# Editing a nanobody against a TetR family protein

The target was the transcriptional regulator TetR C-terminal Firmicutes type domain-containing protein.

Target sequence: MMDELQRVQIALHDMLSQPDLKKINISKLCIEAGISRRTFYLRYGKINNCIEACILLELKTELRKNEKNNLRQILNSLCSYIQKHKQYFYNAYNFSEENCMCEKMREHFFQYIRSYVYKRGSFSELILKQLTNILYDRICFWISHSCNKSYSYLLEDLAIVIELIDFQKHVCSHQYQVFNFSHYYLNFD

Starting nanobody, numbered sequentially along the chain: QVQLQESGGGLVQAGGSLRLSCAASGNIGVIFTMGWYRQAPGKEREFVAGIDLVRDTAYADSVKGRFTISRDNAKNTVYLQMNSLKPEDTAVYYCAVSRFFGDIYEVDYKYWGQGTQVTVSS

The two are predicted to dock like this:
């Protein structure tokens, strides 16, 4: 038996998978999800929040499959899923008004990568945030352009950034300072 | 802005049970992670349990097996069922929520309730 968010996610995924979608019809979404418009606005406030929730549900489910894998494998699974459903993600990212879905999802992506890199503790996150933004900007651009190239090409272009993040994970997990990214960047200046 | 209202605290004998509730209200969109923290007098606030939008859960080792967290997404409410209570569980319990996707332990819990007192007598 599916709960309310699952019904909404299925209905929204079907709606946003249409290739010639011109606008998002909230009334049709509610009918397909079996909820009232009043319930929709109480839960989400506006369509952008509903889209955000549905994307998070889908991506969390996919990312569960890759627990304890390296970042390359996680990104392969994530991008493969996005490419398989490229019309859905294209519409979700391109029809969100005022606050681009790309920008709304940026912090979610950072929080996920942060939790991948280290467990509890306070460390300087500046370099990790910047590396994460490099990854995210490329992925968001790719999504917004209908995944025009295979995700393997995208990840090849990002290979060094992926390796730097995994290196930081290795350093944090062993409490061993073989290479300090902040000293590297600051000393170059 | 999210407003959090806790309820269900009180005084209970050791071995007893309590159920805490926290209702989130406000018009700020999706609440991805909801959790409970506690603070005993003279101690730092500590994580108790958390649950995310897909109902993955995490528990502090000291409560695992005795406490169960759950959420009702329709009501934006998180619950903490506390069984087999011990005097060391005595604390003010705080509801906390985050809008962000991330590790339940590590996510930035931005919004906090005012707390509810739980007292476990021997």
């Amino acid at each position: 038996m599916m709960d309310e968010l699952q019904r909404v996610q299925i209905a929204l995924h079907d709606m946003l998978s249409q290739p010639d979608l011109k606008k998002i019809n909230i009334s049709k979404l509610c009918i397909e999800a079996g909820i009232s418009r009043r319930t929709f606005y109480l839960r989400y406030g506006k369509i952008n929040n509903c889209i955000e929730a549905c994307i998070l549900l889908e991506l969390k489910t996919e990312l569960r499959k890759n627990e304890k894998n390296n970042l390359r494998q996680i990104l392969n699974s994530l991008c493969s899923y996005i490419q398989k459903h490229k019309q859905y993600f294209y519409n979700a990212y391109n029809f969100s008004e005022e606050n681009c879905m790309c920008e709304k999802m940026r912090e979610h992506f950072f929080q996920y990568i942060r939790s991948y890199v280290y467990k509890r503790g306070s460390f300087s996150e500046l370099i990790l945030k910047q590396l994460t933004n490099i990854l995210y900007d490329r992925i968001c651009f790719w999504i917004s352009h209908s995944c025009n190239k295979s995700y393997s090409y995208l990840l090849e272009d990002l290979a060094i950034v992926i390796e730097l993040i995994d290196f930081q994970k290795h350093v944090c997990s062993h409490q061993y300072q073989v290479f300090n990214f902040s000293h590297y960047y600051l000393n170059f200046d | 802005q999210v407003q959090l209202q806790e309820s269900g605290g009180g005084l209970v004998q050791a071995g007893g049970s309590l159920r805490l509730s926290c209702a989130a209200s406000g018009n700020i969109g999706v609440i991805f992670t909801m959790g409970w923290y506690r603070q005993a007098p003279g101690k730092e606030r500590e994580f108790v349990a958390g649950i995310d939008l897909v109902r993955d859960t995490a528990y502090a080792d000291s409560v695992k097996g005795r406490f169960t967290i759950s959420r009702d997404n329709a009501k934006n409410t998180v619950y903490l069922q506390m069984n087999s209570l011990k005097p060391e569980d005595t604390a003010v319990y705080y509801c906390a929520v985050s809008r962000f996707f991330g590790d339940i332990y590590e996510v930035d819990y931005k919004y906090w309730g005012q707390g509810t007192q739980v007292t476990v007598s021997s």

All structures and binding effects described here were predicted by computation, and none was measured.

## Step 1: D52F

D52F appeared highly detrimental to predicted binding. In the starting design, D52 in the binder's CDR2 formed a salt bridge with target K60. Phenylalanine has no charge to offer that lysine and needs much more room. The variant could not be placed on the target with confidence, so its contacts are unknown, and the starting design remained the incumbent.

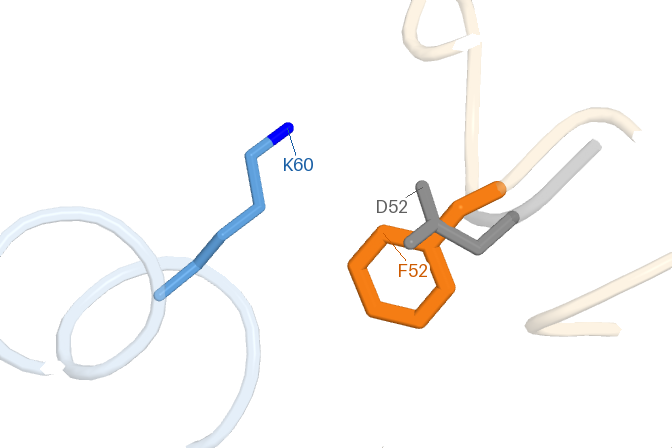
D52F near target K60, with the old side chain in gray, the new one in orange and target residues in blue. Each close-up shows one of several predicted models, with close polar atoms joined by dashes; the text counts only contacts that most of the models share.

## Step 2: E106N

The E106N substitution greatly enhanced predicted affinity and became the incumbent. In CDR3, E106 had made a backbone hydrogen bond to target R114 and rested against K119. Asparagine kept the K119 contact, packed against target S115 and hydrogen-bonded to its backbone.

A short amide can donate a hydrogen bond to a backbone carbonyl, which a charged glutamate cannot, and this may explain the gain. It came even though binder F101 lost its packing and backbone hydrogen bond with target H108.

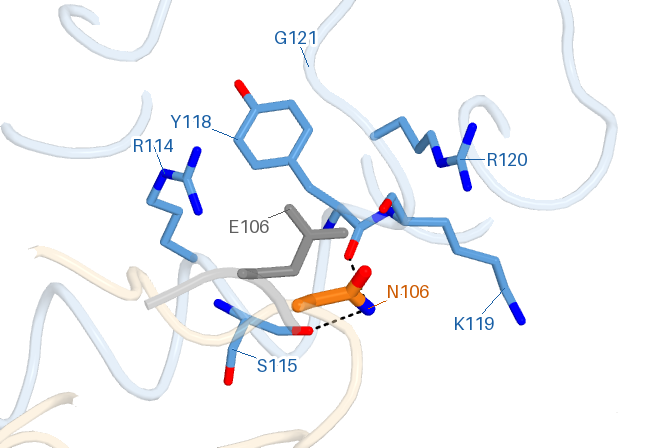
E106N with target R114, S115, Y118, K119, R120 and G121.

## Step 3: V54I

Modeling V54I left binding essentially unaffected. Valine at this CDR2 position lay against target K60 and R64, whose long side chains offer hydrocarbon surface below their charged tips. Isoleucine touched the same pair, its extra carbon finding no new partner, and valine stayed.

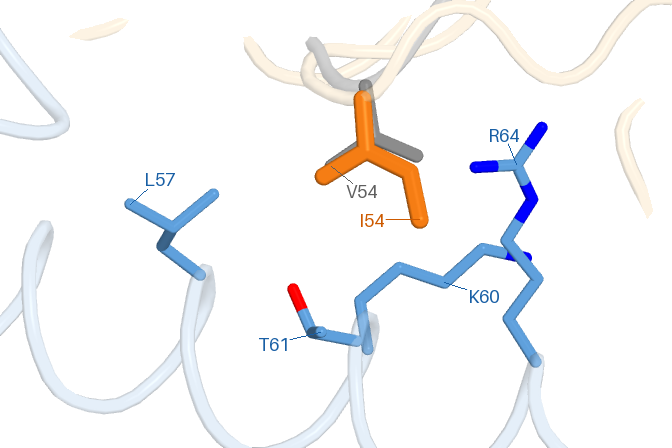
V54I with target L57, K60, T61 and R64.

## Step 4: V54W

For V54W, the predicted outcome was a loss of binding. Tryptophan kept the contact with target K60 but traded R64 for L56 and L57, and the nanobody shifted. Binder F32 moved off K60 onto target E52, A53 and H108, while binder D56 and D103 stopped packing on R64 and S115, respectively. The site seemed to accept a modest increase in size, but not a large ring system. The edit was dropped.

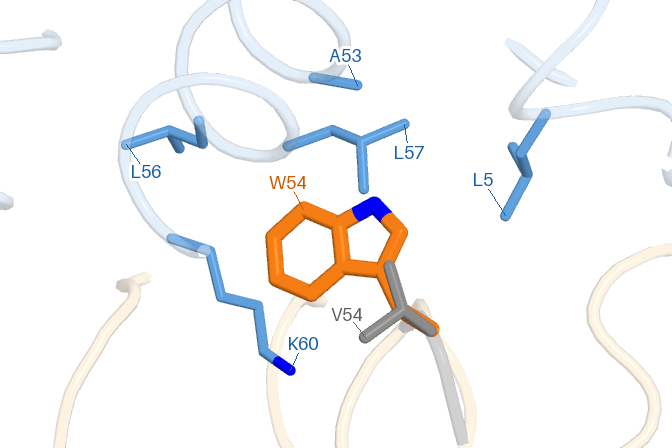
V54W with target L5, A53, L56, L57 and K60, the old binder overlaid on the new pose.

## Step 5: G102R

G102R appeared to do severe harm to predicted binding. This CDR3 glycine only grazed target Y112 and S115, and the arginine variant yielded no reliable pose. A long, charged side chain may not fit there, or the loop may need glycine's backbone flexibility. The incumbent kept G102.

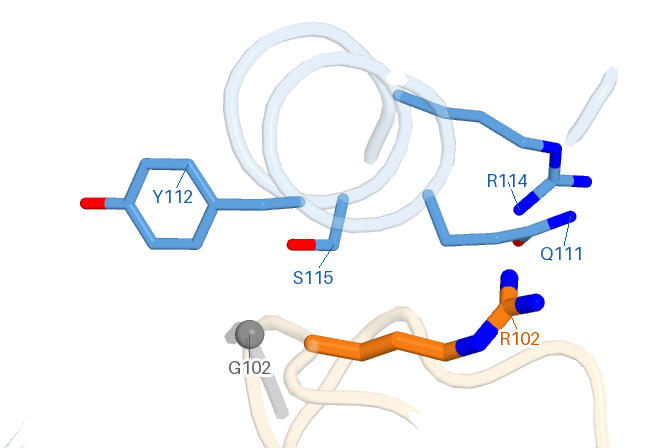
G102R with target Q111, Y112, R114 and S115, the variant overlaid on the earlier design's pose.

## Step 6: F100Y

The F100Y substitution was about neutral for predicted affinity. Both rings at this CDR3 position packed against target E107, H108 and Q111. The surroundings are polar enough that a hydroxyl could plausibly be tolerated, but it added no hydrogen bond, and phenylalanine was retained.

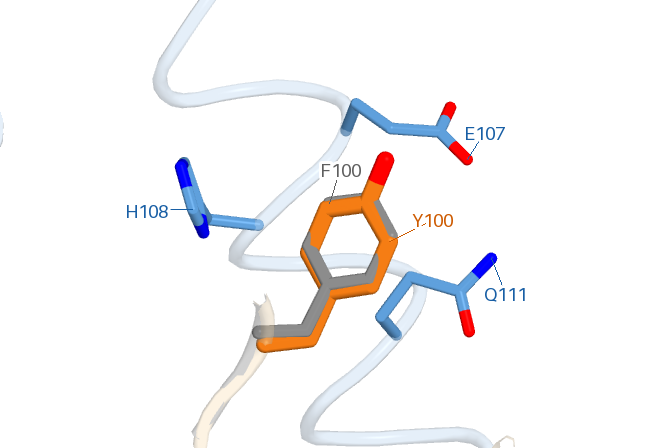
F100Y with target E107, H108 and Q111.

## Step 7: F101S

When F101S was modeled, it sharply impaired binding. In CDR3, F101 had sat against a hydrophobic patch formed by target L56, L63 and Y112. Serine lost all of that packing and made only a backbone hydrogen bond to H108.

The pose also moved, taking binder F32 off target K60 and removing the packing of binder V54 and D56 on R64. This suggested that a sizable nonpolar side chain at 101 helps seat the whole nanobody. The edit was discarded.

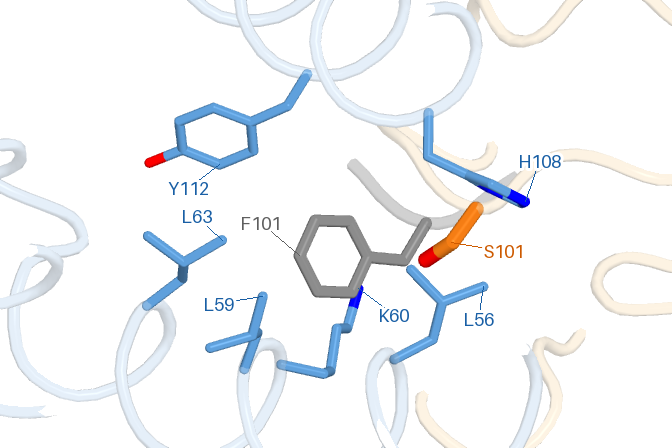
F101S with target L56, L59, K60, L63, H108 and Y112.

## Step 8: G102L

The computed result of G102L was weaker engagement of the target. Where glycine had hardly made contact, leucine packed against target L56, K60, L63, H108 and Y112, much of it the patch already used by binder F101. The pose shifted, F101 left Y112 and picked up L57, and binder F32 and V54 lost their packing on K60 and R64, respectively.

Leucine apparently won its contacts at its neighbors' expense. Together with the arginine result, this suggested that a large side chain at 102 disturbs the loop's fit, and glycine stayed.

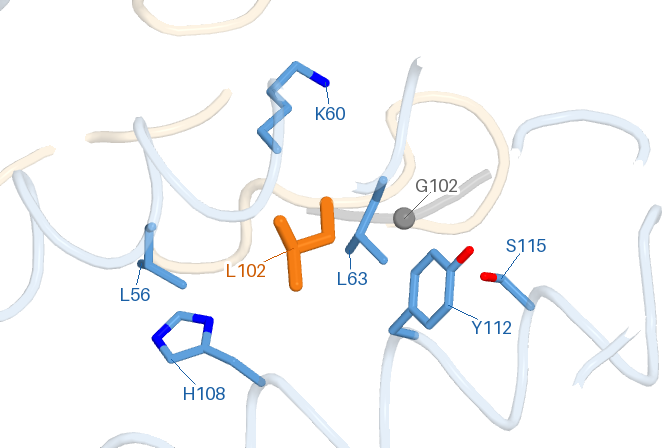
G102L with target L56, K60, L63, H108, Y112 and S115.

## Step 9: R99N

R99N appeared detrimental to binding in the model. From CDR3, the arginine had formed a salt bridge with target E52 and a hydrogen bond to H108. Asparagine, shorter and uncharged, only brushed H108. Binder F101 regained its contacts with that histidine while F100 lost its own. Losing arginine's reach and charge was the likeliest cause of the decline, and R99 was kept.

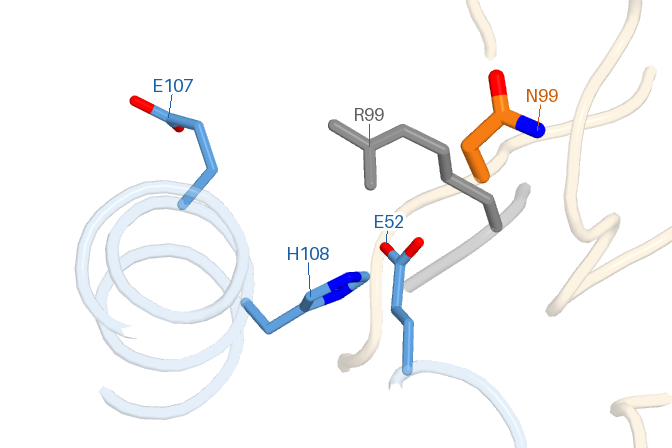
R99N with target E52, E107 and H108.

## Step 10: D56S

The D56S substitution greatly reduced predicted affinity. Binder D56, in CDR2, had formed salt bridges with both target K60 and R64 and also packed against R64. Serine managed only a hydrogen bond to R64. Binder V54 slipped from R64 to L57, and D103 came away from target S115. A neutral hydroxyl seemed a poor substitute for a carboxylate between two positive charges, and the incumbent stood.

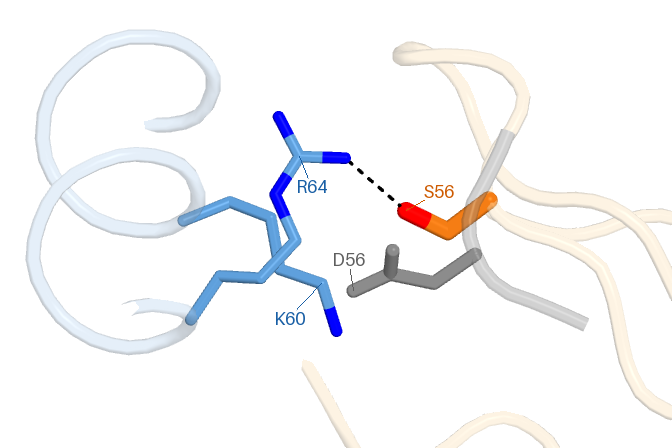
D56S with target K60 and R64.

## Step 11: F32W

In the model, F32W made little difference to binding. The CDR1 phenylalanine packed against target L56 and K60, and tryptophan kept both while extending to L57. There appeared to be room for the larger ring, but the added contact brought no clear benefit, so the edit was not carried forward.

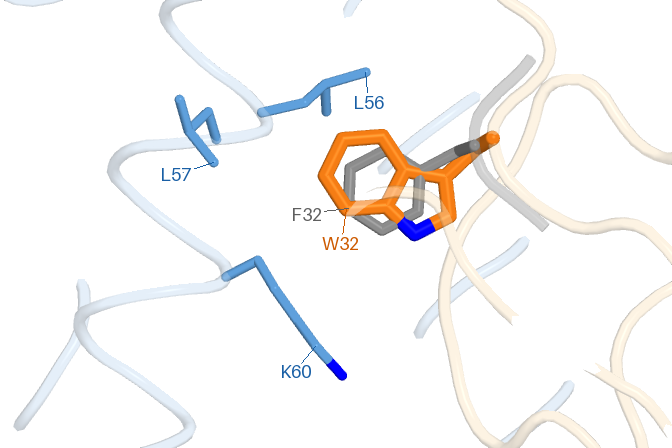
F32W with target L56, L57 and K60.

## Step 12: D56Q

The predicted outcome of D56Q was a large loss of binding. Glutamine still packed against target R64 and reached E67 with a hydrogen bond, but both of aspartate's salt bridges were gone. Binder D103 again lost its packing on target S115. A short and a long neutral replacement had now both fared badly, pointing to negative charge as the important property here. Aspartate stayed.

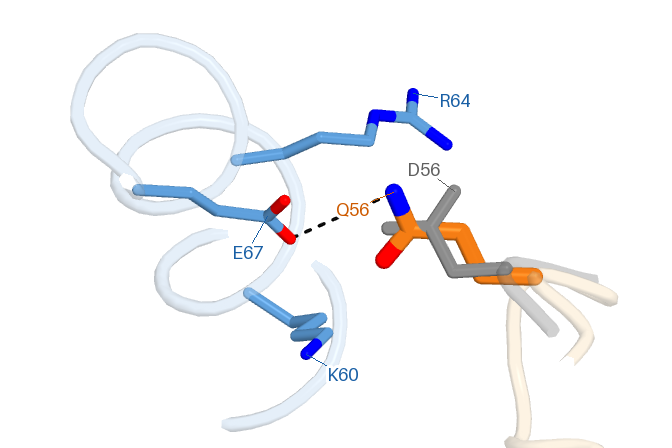
D56Q with target K60, R64 and E67.

## Step 13: F101M

F101M appeared beneficial to predicted binding, and it joined E106N in the incumbent. Phenylalanine had packed against target L56, L63 and Y112, whereas methionine kept Y112 and exchanged the other two for L59 and K60. Unlike serine, it preserved substantial nonpolar surface. Its flexible, unbranched chain may have settled against the target's helices more comfortably than a rigid ring.

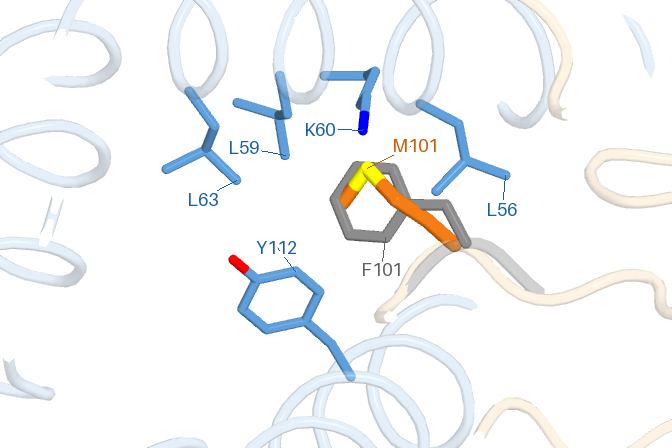
F101M with target L56, L59, K60, L63 and Y112.

## Step 14: V30I

The V30I substitution had no appreciable effect on predicted affinity. Valine in CDR1 touched target A53, and isoleucine did just the same. Either branched hydrophobic residue seemed adequate for this small contact, and the incumbent kept valine.

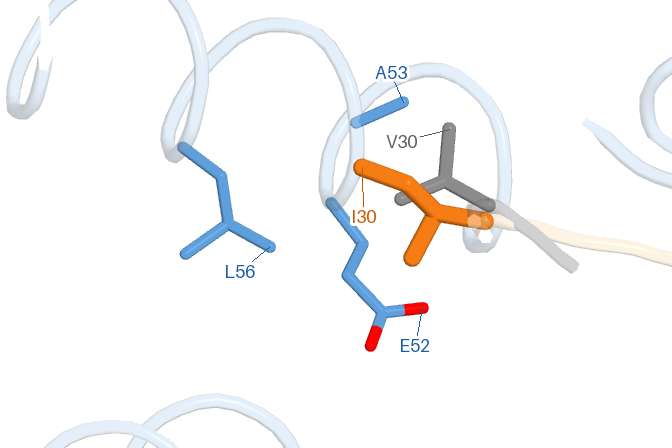
V30I with target E52, A53 and L56.

## Step 15: D52E

Modeling D52E in the binder showed severely impaired binding. Glutamate preserved aspartate's salt bridge with target K60, so that contact alone did not explain the loss. Elsewhere, binder V54 moved from target R64 to L57, N106 stopped packing on S115, and V30 gained a contact with Y44.

The extra methylene may have forced small adjustments across the interface. Since both larger residues tried here fared badly, the position seemed to need aspartate's short reach, and charge alone was not enough. The edit was dropped.

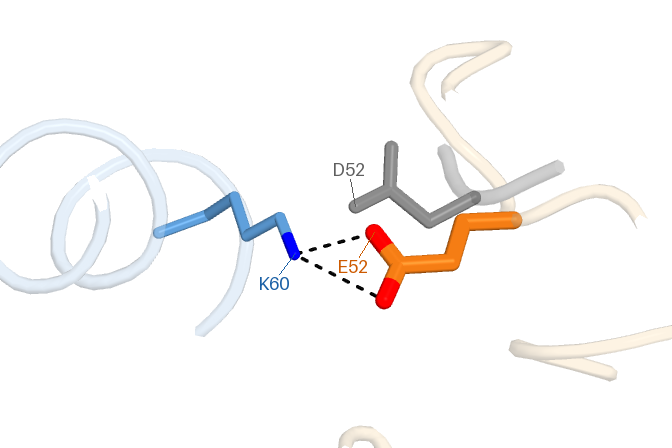
Binder edit D52E with target K60.

## Step 16: M101L

For M101L, the computed outcome was a loss of binding. Leucine kept methionine's packing on target K60 and Y112 but no longer touched L59. The two residues are similar in size and both nonpolar, so shape was the likely difference, with the branched leucine unable to extend as far. Methionine was retained.

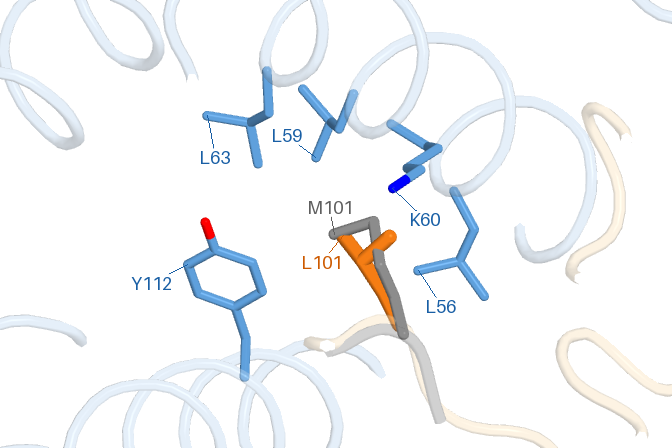
M101L with target L56, L59, K60, L63 and Y112.

## The best design and what the target favors

The best design carried E106N + F101M. It was predicted to bind far better than the starting nanobody, with a confidently modeled interface.

Final sequence: QVQLQESGGGLVQAGGSLRLSCAASGNIGVIFTMGWYRQAPGKEREFVAGIDLVRDTAYADSVKGRFTISRDNAKNTVYLQMNSLKPEDTAVYYCAVSRFMGDIYNVDYKYWGQGTQVTVSS

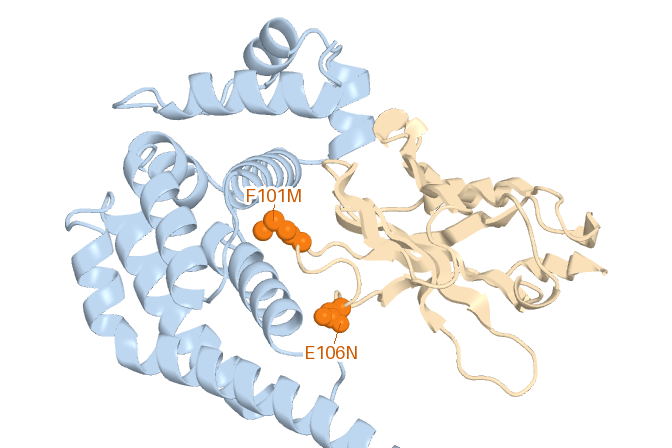
The final complex, with the target in pale blue, the binder in pale orange and the side chains that differ from the start as orange spheres.

The predictions favored meeting this target's charges with well-placed opposite ones: aspartate at binder 52 for target K60, aspartate at binder 56 for K60 and R64, and arginine at binder 99 for target E52. In CDR3, they preferred a flexible hydrophobic methionine at 101, against target L59, K60 and Y112, with glycine beside it at 102. The largest predicted gain came from asparagine at 106, which in the final model hydrogen-bonded to the backbone of target S115 and Y118 and made a backbone hydrogen bond to R114.

Other binder positions were more forgiving in the models. Valine or isoleucine served at 30 and 54, phenylalanine or tryptophan at 32, and phenylalanine or tyrosine at 100. The predictions argued against neutralizing the salt bridges, lengthening the acid at 52, putting serine or leucine in place of M101, and adding large side chains at 54 or 102, where new contacts came at the cost of existing ones.